Client: Which surface does the binder cover on this target, an L27 domain-containing protein from Bacteroidota?

The target sequence is MKNLLKLHEAIAVVLLNKPKRTANTEEIAKEINKRGLYKRKDGKPLPAYQIMMRSKLNNGRYAYQFEYLKGDRVKLG

The starting minibinder, 89 residues long, is QSLLEILGVDEEEVEDMMAYMQSAVKNGKTAEEAVSFLKDSESHRRLAAAAFEEVKRSSKKSPSKARDLAKKFIKTVDGDPELKALIAQ

Predicted structure:
């Protein structure tokens, strides 16, 4: 496995440095890709919808780690 | 070649998708509504639609964890060359 961080950890790393620990999914994806915090198996850039899918749901494995806000914003919970 | 390799997704991404589709089915969304967030990839949209239908079929009674649904879905698709080709086309 090439990634040192899982996706939810990469999201958290980005959010820790944001005002109110909040950013929109596009900003998060852009920073993850720029810093190489998480790489897809095919090497393509991580799309914002994967941030949304990992952070939005209260019924997934990671449900308690994020708060999903209006305008596709994600807050570290 | 596995469907995951063709589409550049891993098992955790499929798990996220199944959890997303469980919520969509619970909220009464149509397949089109459930996959509308995938704007520029028809193959990913077809994968998501197949995931939605699998979740809908499975939700008739026994609630399943998204992890278990993802594993079964991957095996089903990779074991069905026609379905795999349809999704990947």
């Amino acid at each position: 496995m090439k990634n040192l961080l899982k996706l939810h950890e990469a999201i958290a790393v980005v959010l820790l440095n944001k005002p109110k620990r909040t950013a929109n999914t596009e900003e998060i994806a852009k920073e993850i890709n720029k810093r190489g915090l998480y790489k897809r198996k095919d090497g393509k850039p991580l799309p914002a919808y994967q941030i949304m899918m990992r952070s939005k749901l209260n019924n997934g494995r990671y449900a308690y780690q994020f708060e999903y806000l209006k305008g596709d914003r994600v807050k570290l919970g | 070649q596995s469907l995951l390799e063709i589409l550049g997704v891993d098992e955790e991404e499929v798990e996220d998708m199944m959890a997303y589709m469980q919520s969509a089915v619970k909220n009464g969304k149509t397949a089109e509504e459930a996959v509308s967030f995938l704007k520029d990839s028809e193959s990913h949209r077809r994968l998501a639609a197949a995931a939605f239908e699998e979740v809908k079929r499975s939700s008739k009674k026994s609630p399943s964890k998204a992890r278990d649904l993802a594993k079964k879905f991957i095996k089903t698709v990779d074991g069905d060359p026609e379905l795999k080709a349809l999704i990947a086309q």

Consultant: It covers a helical patch where the target's Y49, M52, M53 and L57 offer nonpolar surface, bordered by the basic R40, R54 and R61. All structures and binding outcomes here are computed rather than measured.

Client: Each candidate alters the reference, meaning the best binder so far. What comes of A19V, Y20T, Q22L and L38A together?

Consultant: Predicted affinity falls sharply, and no reliable complex emerges. In the starting binder, Y20 on helix 2 lies against the target's M52, M53 and L57, while loop residue L38 rests on target Y49. Shrinking both plausibly removes nonpolar contact, but the changes at 19 and 22, beside target N59, could also contribute.

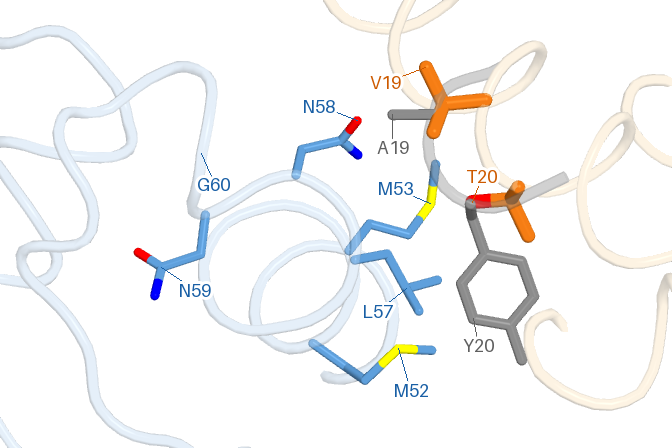
Y20T and A19V near target M52, M53, L57 and N59, with old side chains gray, new ones orange and target residues blue. Throughout, dashed lines are the polar contacts of just the one model drawn; a bond that most other predictions lack is treated as absent in the text.

Client: And L38M alone?

Consultant: This candidate ranks better and becomes the reference. Methionine leans on target Y49 as leucine does, but nearby binder D40 gains a salt bridge to target R40, plus a hydrogen bond and packing with Y49. Binder E13 gives up its own bridge to R40, and some helix 2 packing goes. The flexible methionine may let the loop settle differently.

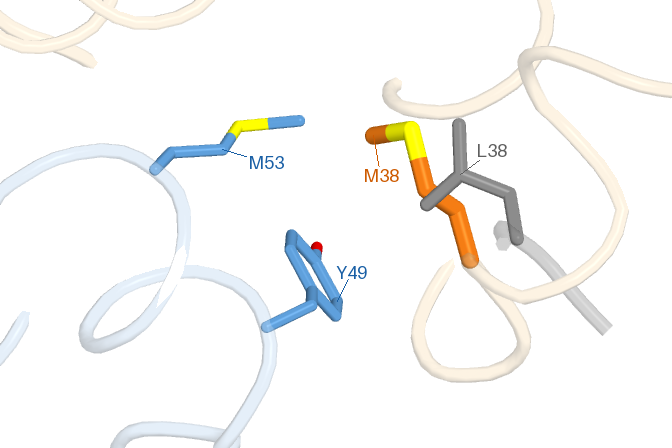
L38M with target Y49 and M53.

Client: What about D40N, in that loop?

Consultant: It scores below the reference. Asparagine is similar in size but neutral, and it only grazes the target's P47 and Y49. The bridge to R40 and the hydrogen bond to Y49 disappear, suggesting that the charge helps anchor the loop.

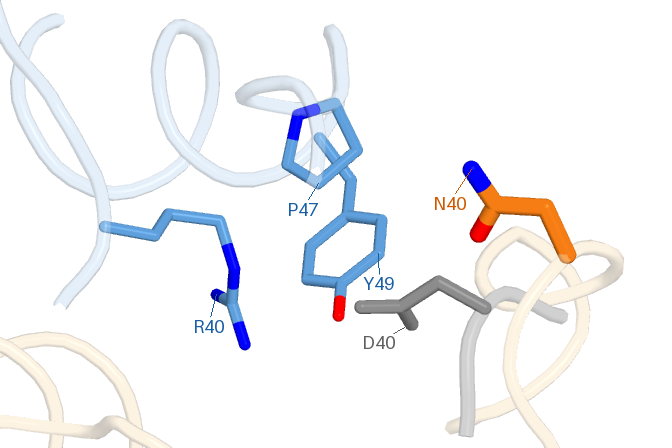
D40N with target R40, P47 and Y49.

Client: How does D16F fare on helix 2?

Consultant: It ranks far worse, with no dependable pose. Binder D16 sits against the target's M53, R54 and L57 and forms a salt bridge with R54. Despite the nonpolar neighbours, a phenyl ring may be too bulky, and it cannot pair with arginine.

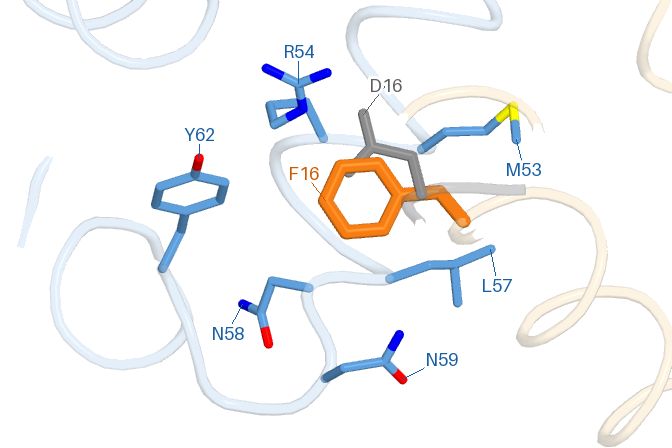
D16F with target M53, R54 and L57.

Client: What does E13D do on the same helix?

Consultant: It is predicted to diminish binding greatly. Glutamate hydrogen-bonds to the target's Y38 and Q50; aspartate keeps Q50, loses Y38 and bridges to R54. Binder D40 also loses its hold on R40 and Y49. The charge is unchanged, so the shorter reach may pull the interface out of register.

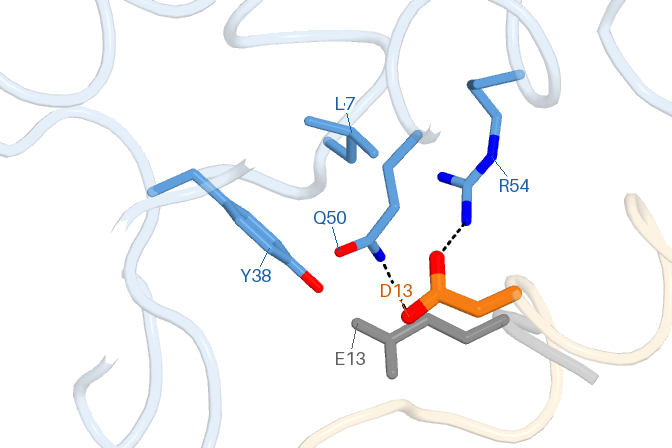
E13D with target Y38, Q50 and R54.

Client: Suppose L7V, E15D, M38L and R67L come together?

Consultant: Predicted affinity falls, though the contacts hardly explain why. Binder position 7 still brushes target D42, 15 still bridges to target R61, and 38 still meets Y49. R67L even removes a like charge near R61. No single substitution can be blamed.

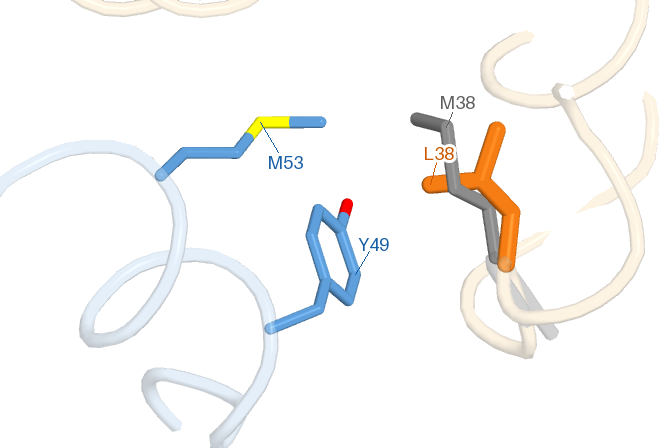
M38L with target Y49 and M53.

Client: And L7A, E12K, E15M and D40Y?

Consultant: The candidate scores far below the reference and has no convincing placement. Binder E12, on helix 2, pairs with the target's K6, R54 and R61, so lysine there would face like charges. The salt bridges from binder E15 and D40 are forfeited too. Lost charge complementarity is a likely cause, though the individual effects are inseparable.

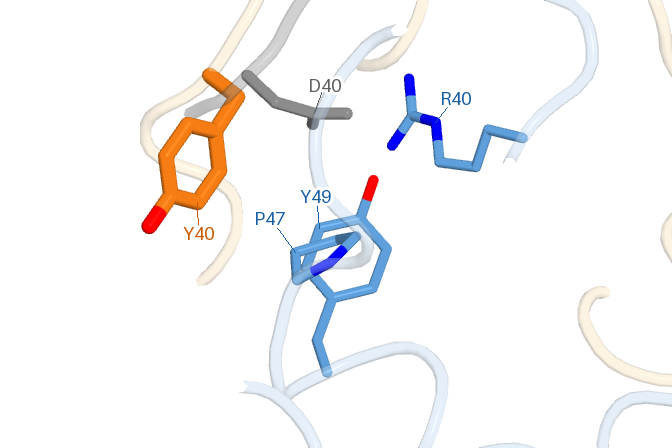
D40Y, laid onto the reference's pose, with target R40, P47 and Y49.

Client: What happens with E13S?

Consultant: It ranks much worse, and the binder's position becomes uncertain. Serine can hydrogen-bond, but is probably too short to reach the target's Y38 and Q50 as glutamate does. As with aspartate, length seems to matter.

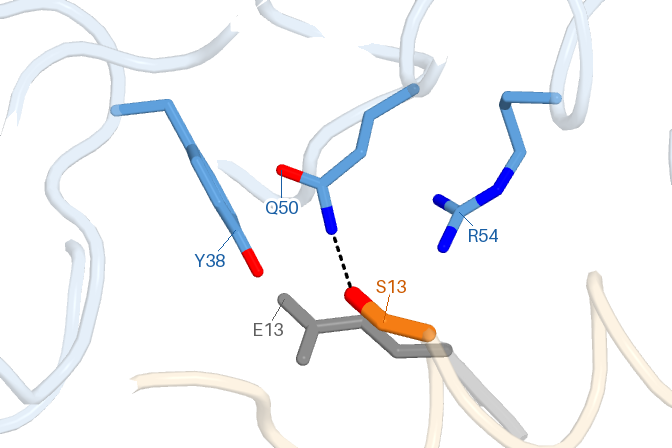
E13S with target Y38, Q50 and R54.

Client: What of F37L, in the binder's loop?

Consultant: Predicted affinity rises, and this becomes the reference, carrying L38M along. Phenylalanine touches the target's Y49, M52 and M53, whereas leucine touches only Y49. Reduced contact does not itself explain a gain; perhaps the smaller side chain fits more comfortably.

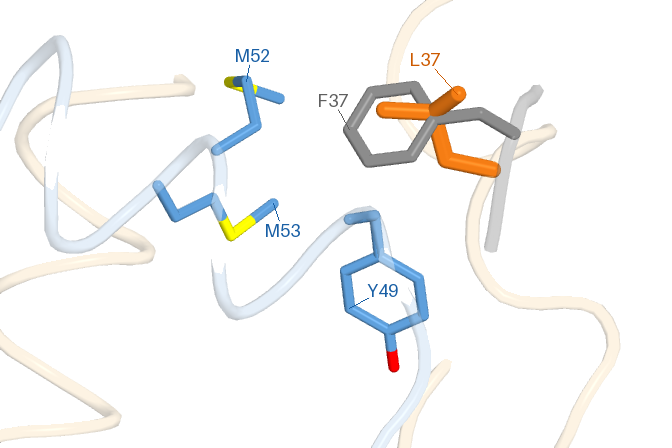
F37L with target Y49, M52 and M53.

Client: How does E13P compare?

Consultant: Predicted affinity falls steeply. The hydrogen bond to target Q50 goes, and proline merely skims R54. Binder E12 loses its bridge to K6, and binder D40 its polar links to R40 and Y49. Proline lacks a backbone NH and may distort helix 2, spreading the disruption.

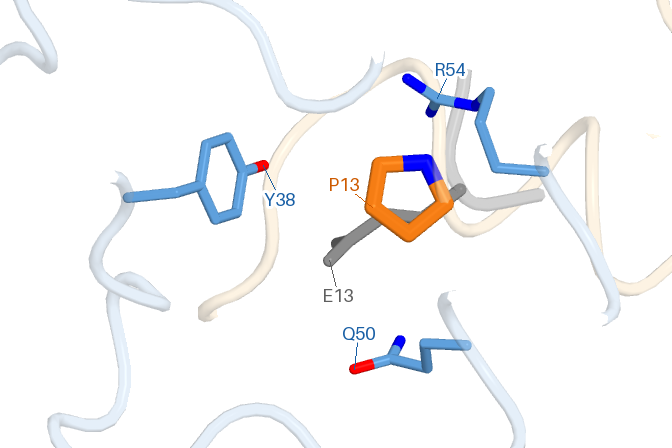
E13P with target Y38, Q50 and R54.

Client: And A19Q, farther along that helix?

Consultant: It ranks about level, so the reference keeps alanine. Both residues rest against target L57, and glutamine also reaches N59. There appears to be room for a longer side chain, but little reward.

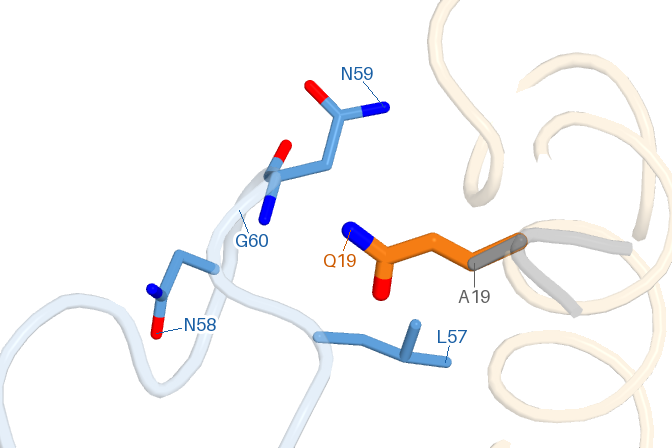
A19Q with target L57, N58 and N59.

Client: What about A31P, L37I, K65S and A66P?

Consultant: Together they are predicted to boost binding, and all enter the reference. Isoleucine at 37 keeps the contact with target Y49. Binder positions 31 and 65 make no lasting target contact, and P66 only brushes target N58. Elsewhere, binder E12 and E15 gain packing against R61, and A19 against N58. The prolines may stiffen the binder near the starts of helices 3 and 5, but credit belongs to the set.

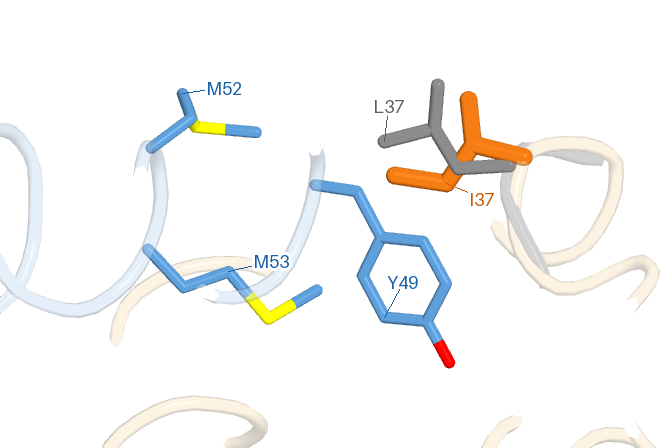
L37I with target Y49, M52 and M53.

Client: Next, S23Q, I37F, M38L and K84L?

Consultant: This candidate ranks far worse. Binder residue 23 trades packing on target L57 for hydrogen bonds to N58 and N59, while binder D16 and A19 lose their contacts with N58. F37 adds target M53, L38 stays on Y49, and position 84 remains off the interface. Helix 2 may shift unfavorably, and undoing the earlier loop changes may also cost something.

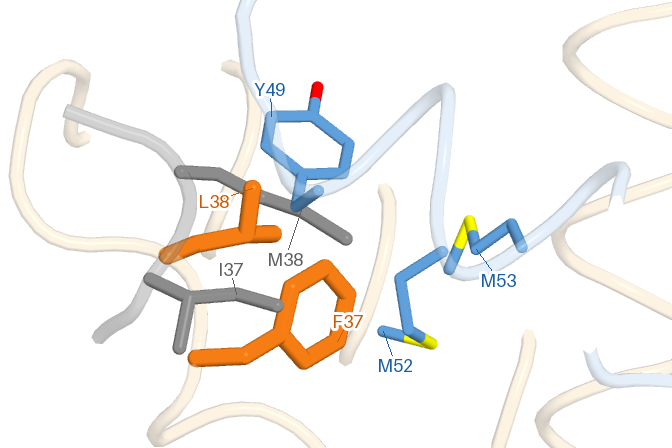
I37F and M38L with target Y49, M52 and M53.

Client: What does D16H give?

Consultant: A large fall in predicted affinity, without a trustworthy pose. Aspartate here bridges to target R54 and hydrogen-bonds to N58. Histidine, like phenylalanine, brings a ring and no negative charge, so this spot seems to need a compact acid.

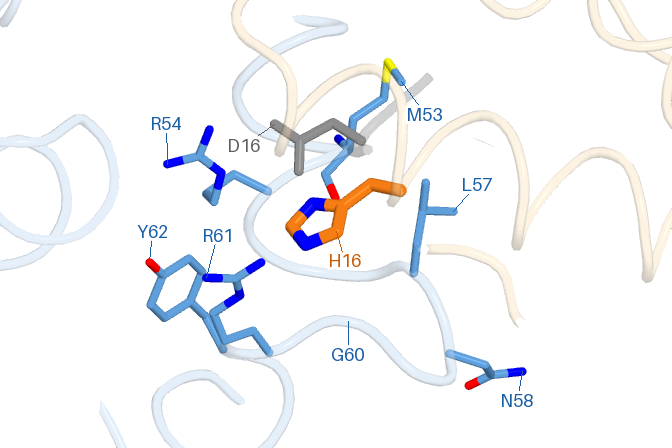
D16H with target M53, R54 and N58.

Client: And L7F, on helix 1?

Consultant: It scores below the reference. Leucine only grazes target D42, and phenylalanine makes no persistent target contact. Binder E13 switches its hydrogen bond from target Q50 to Y38, so the effect may be indirect, through the binder's own packing.

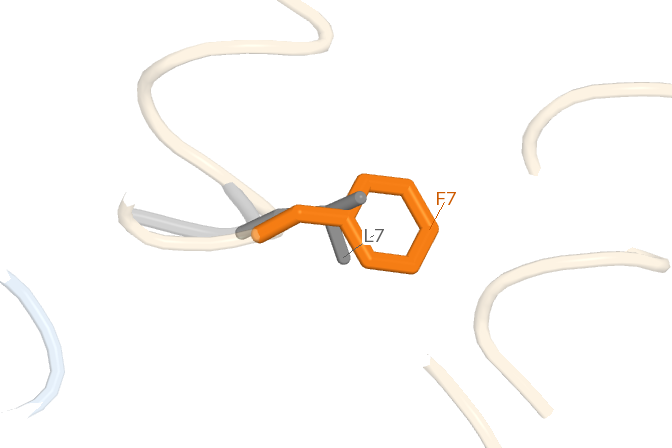
L7F, with no target residue close enough to be drawn.

Client: What about S41K, in the loop?

Consultant: It is predicted to diminish binding severely, and no credible complex forms. Binder S41 lies just within reach of target K44. Lysine would put a long, positive side chain beside that residue and next to binder D40, plausibly causing repulsion or crowding.

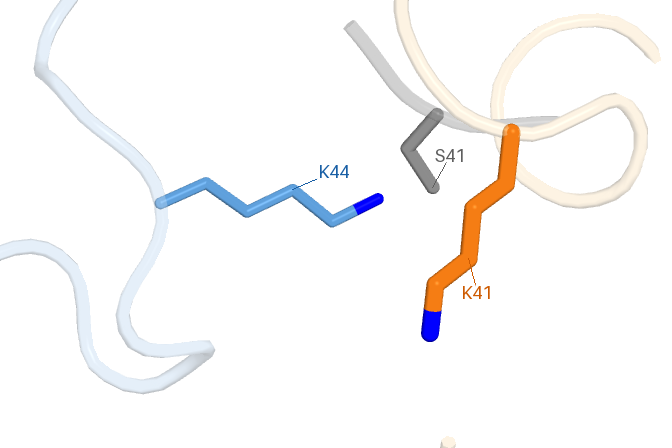
S41K, laid onto the reference's pose, with target K44.

Client: Which design is best overall?

Consultant: The one carrying A31P, F37I, L38M, K65S and A66P. It ranks far better than the start, and its interface is predicted with confidence.

Its sequence is QSLLEILGVDEEEVEDMMAYMQSAVKNGKTPEEAVSIMKDSESHRRLAAAAFEEVKRSSKKSPSSPRDLAKKFIKTVDGDPELKALIAQ

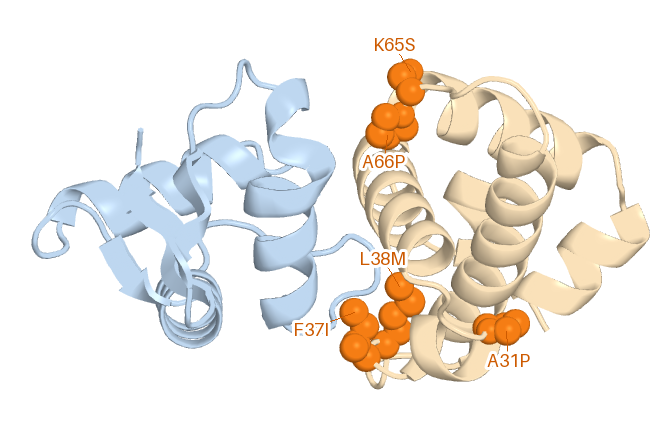
The final complex, with the target pale blue, the binder pale orange and side chains that differ from the start as orange spheres.

Client: So what does this target want from a binder?

Consultant: The predictions favor acidic residues facing its basic rim. Single substitutions support binder D16 against R54, D40 against R40 and Y49, and a full-length glutamate at 13 reaching Q50. Binder E12 and E15 also pair with basic residues, though they change only within groups.

For the nonpolar patch, the favored design puts binder Y20 on M52, M53 and L57, with methionine at 38 and a medium-sized aliphatic residue at 37 on Y49. Position 19 tolerates alanine or glutamine. The predictions argue against rings at binder positions 16 and 7, shorter residues or proline at 13, neutralizing D40, and lysine at 41. Extra contacts alone are no guarantee of higher predicted affinity.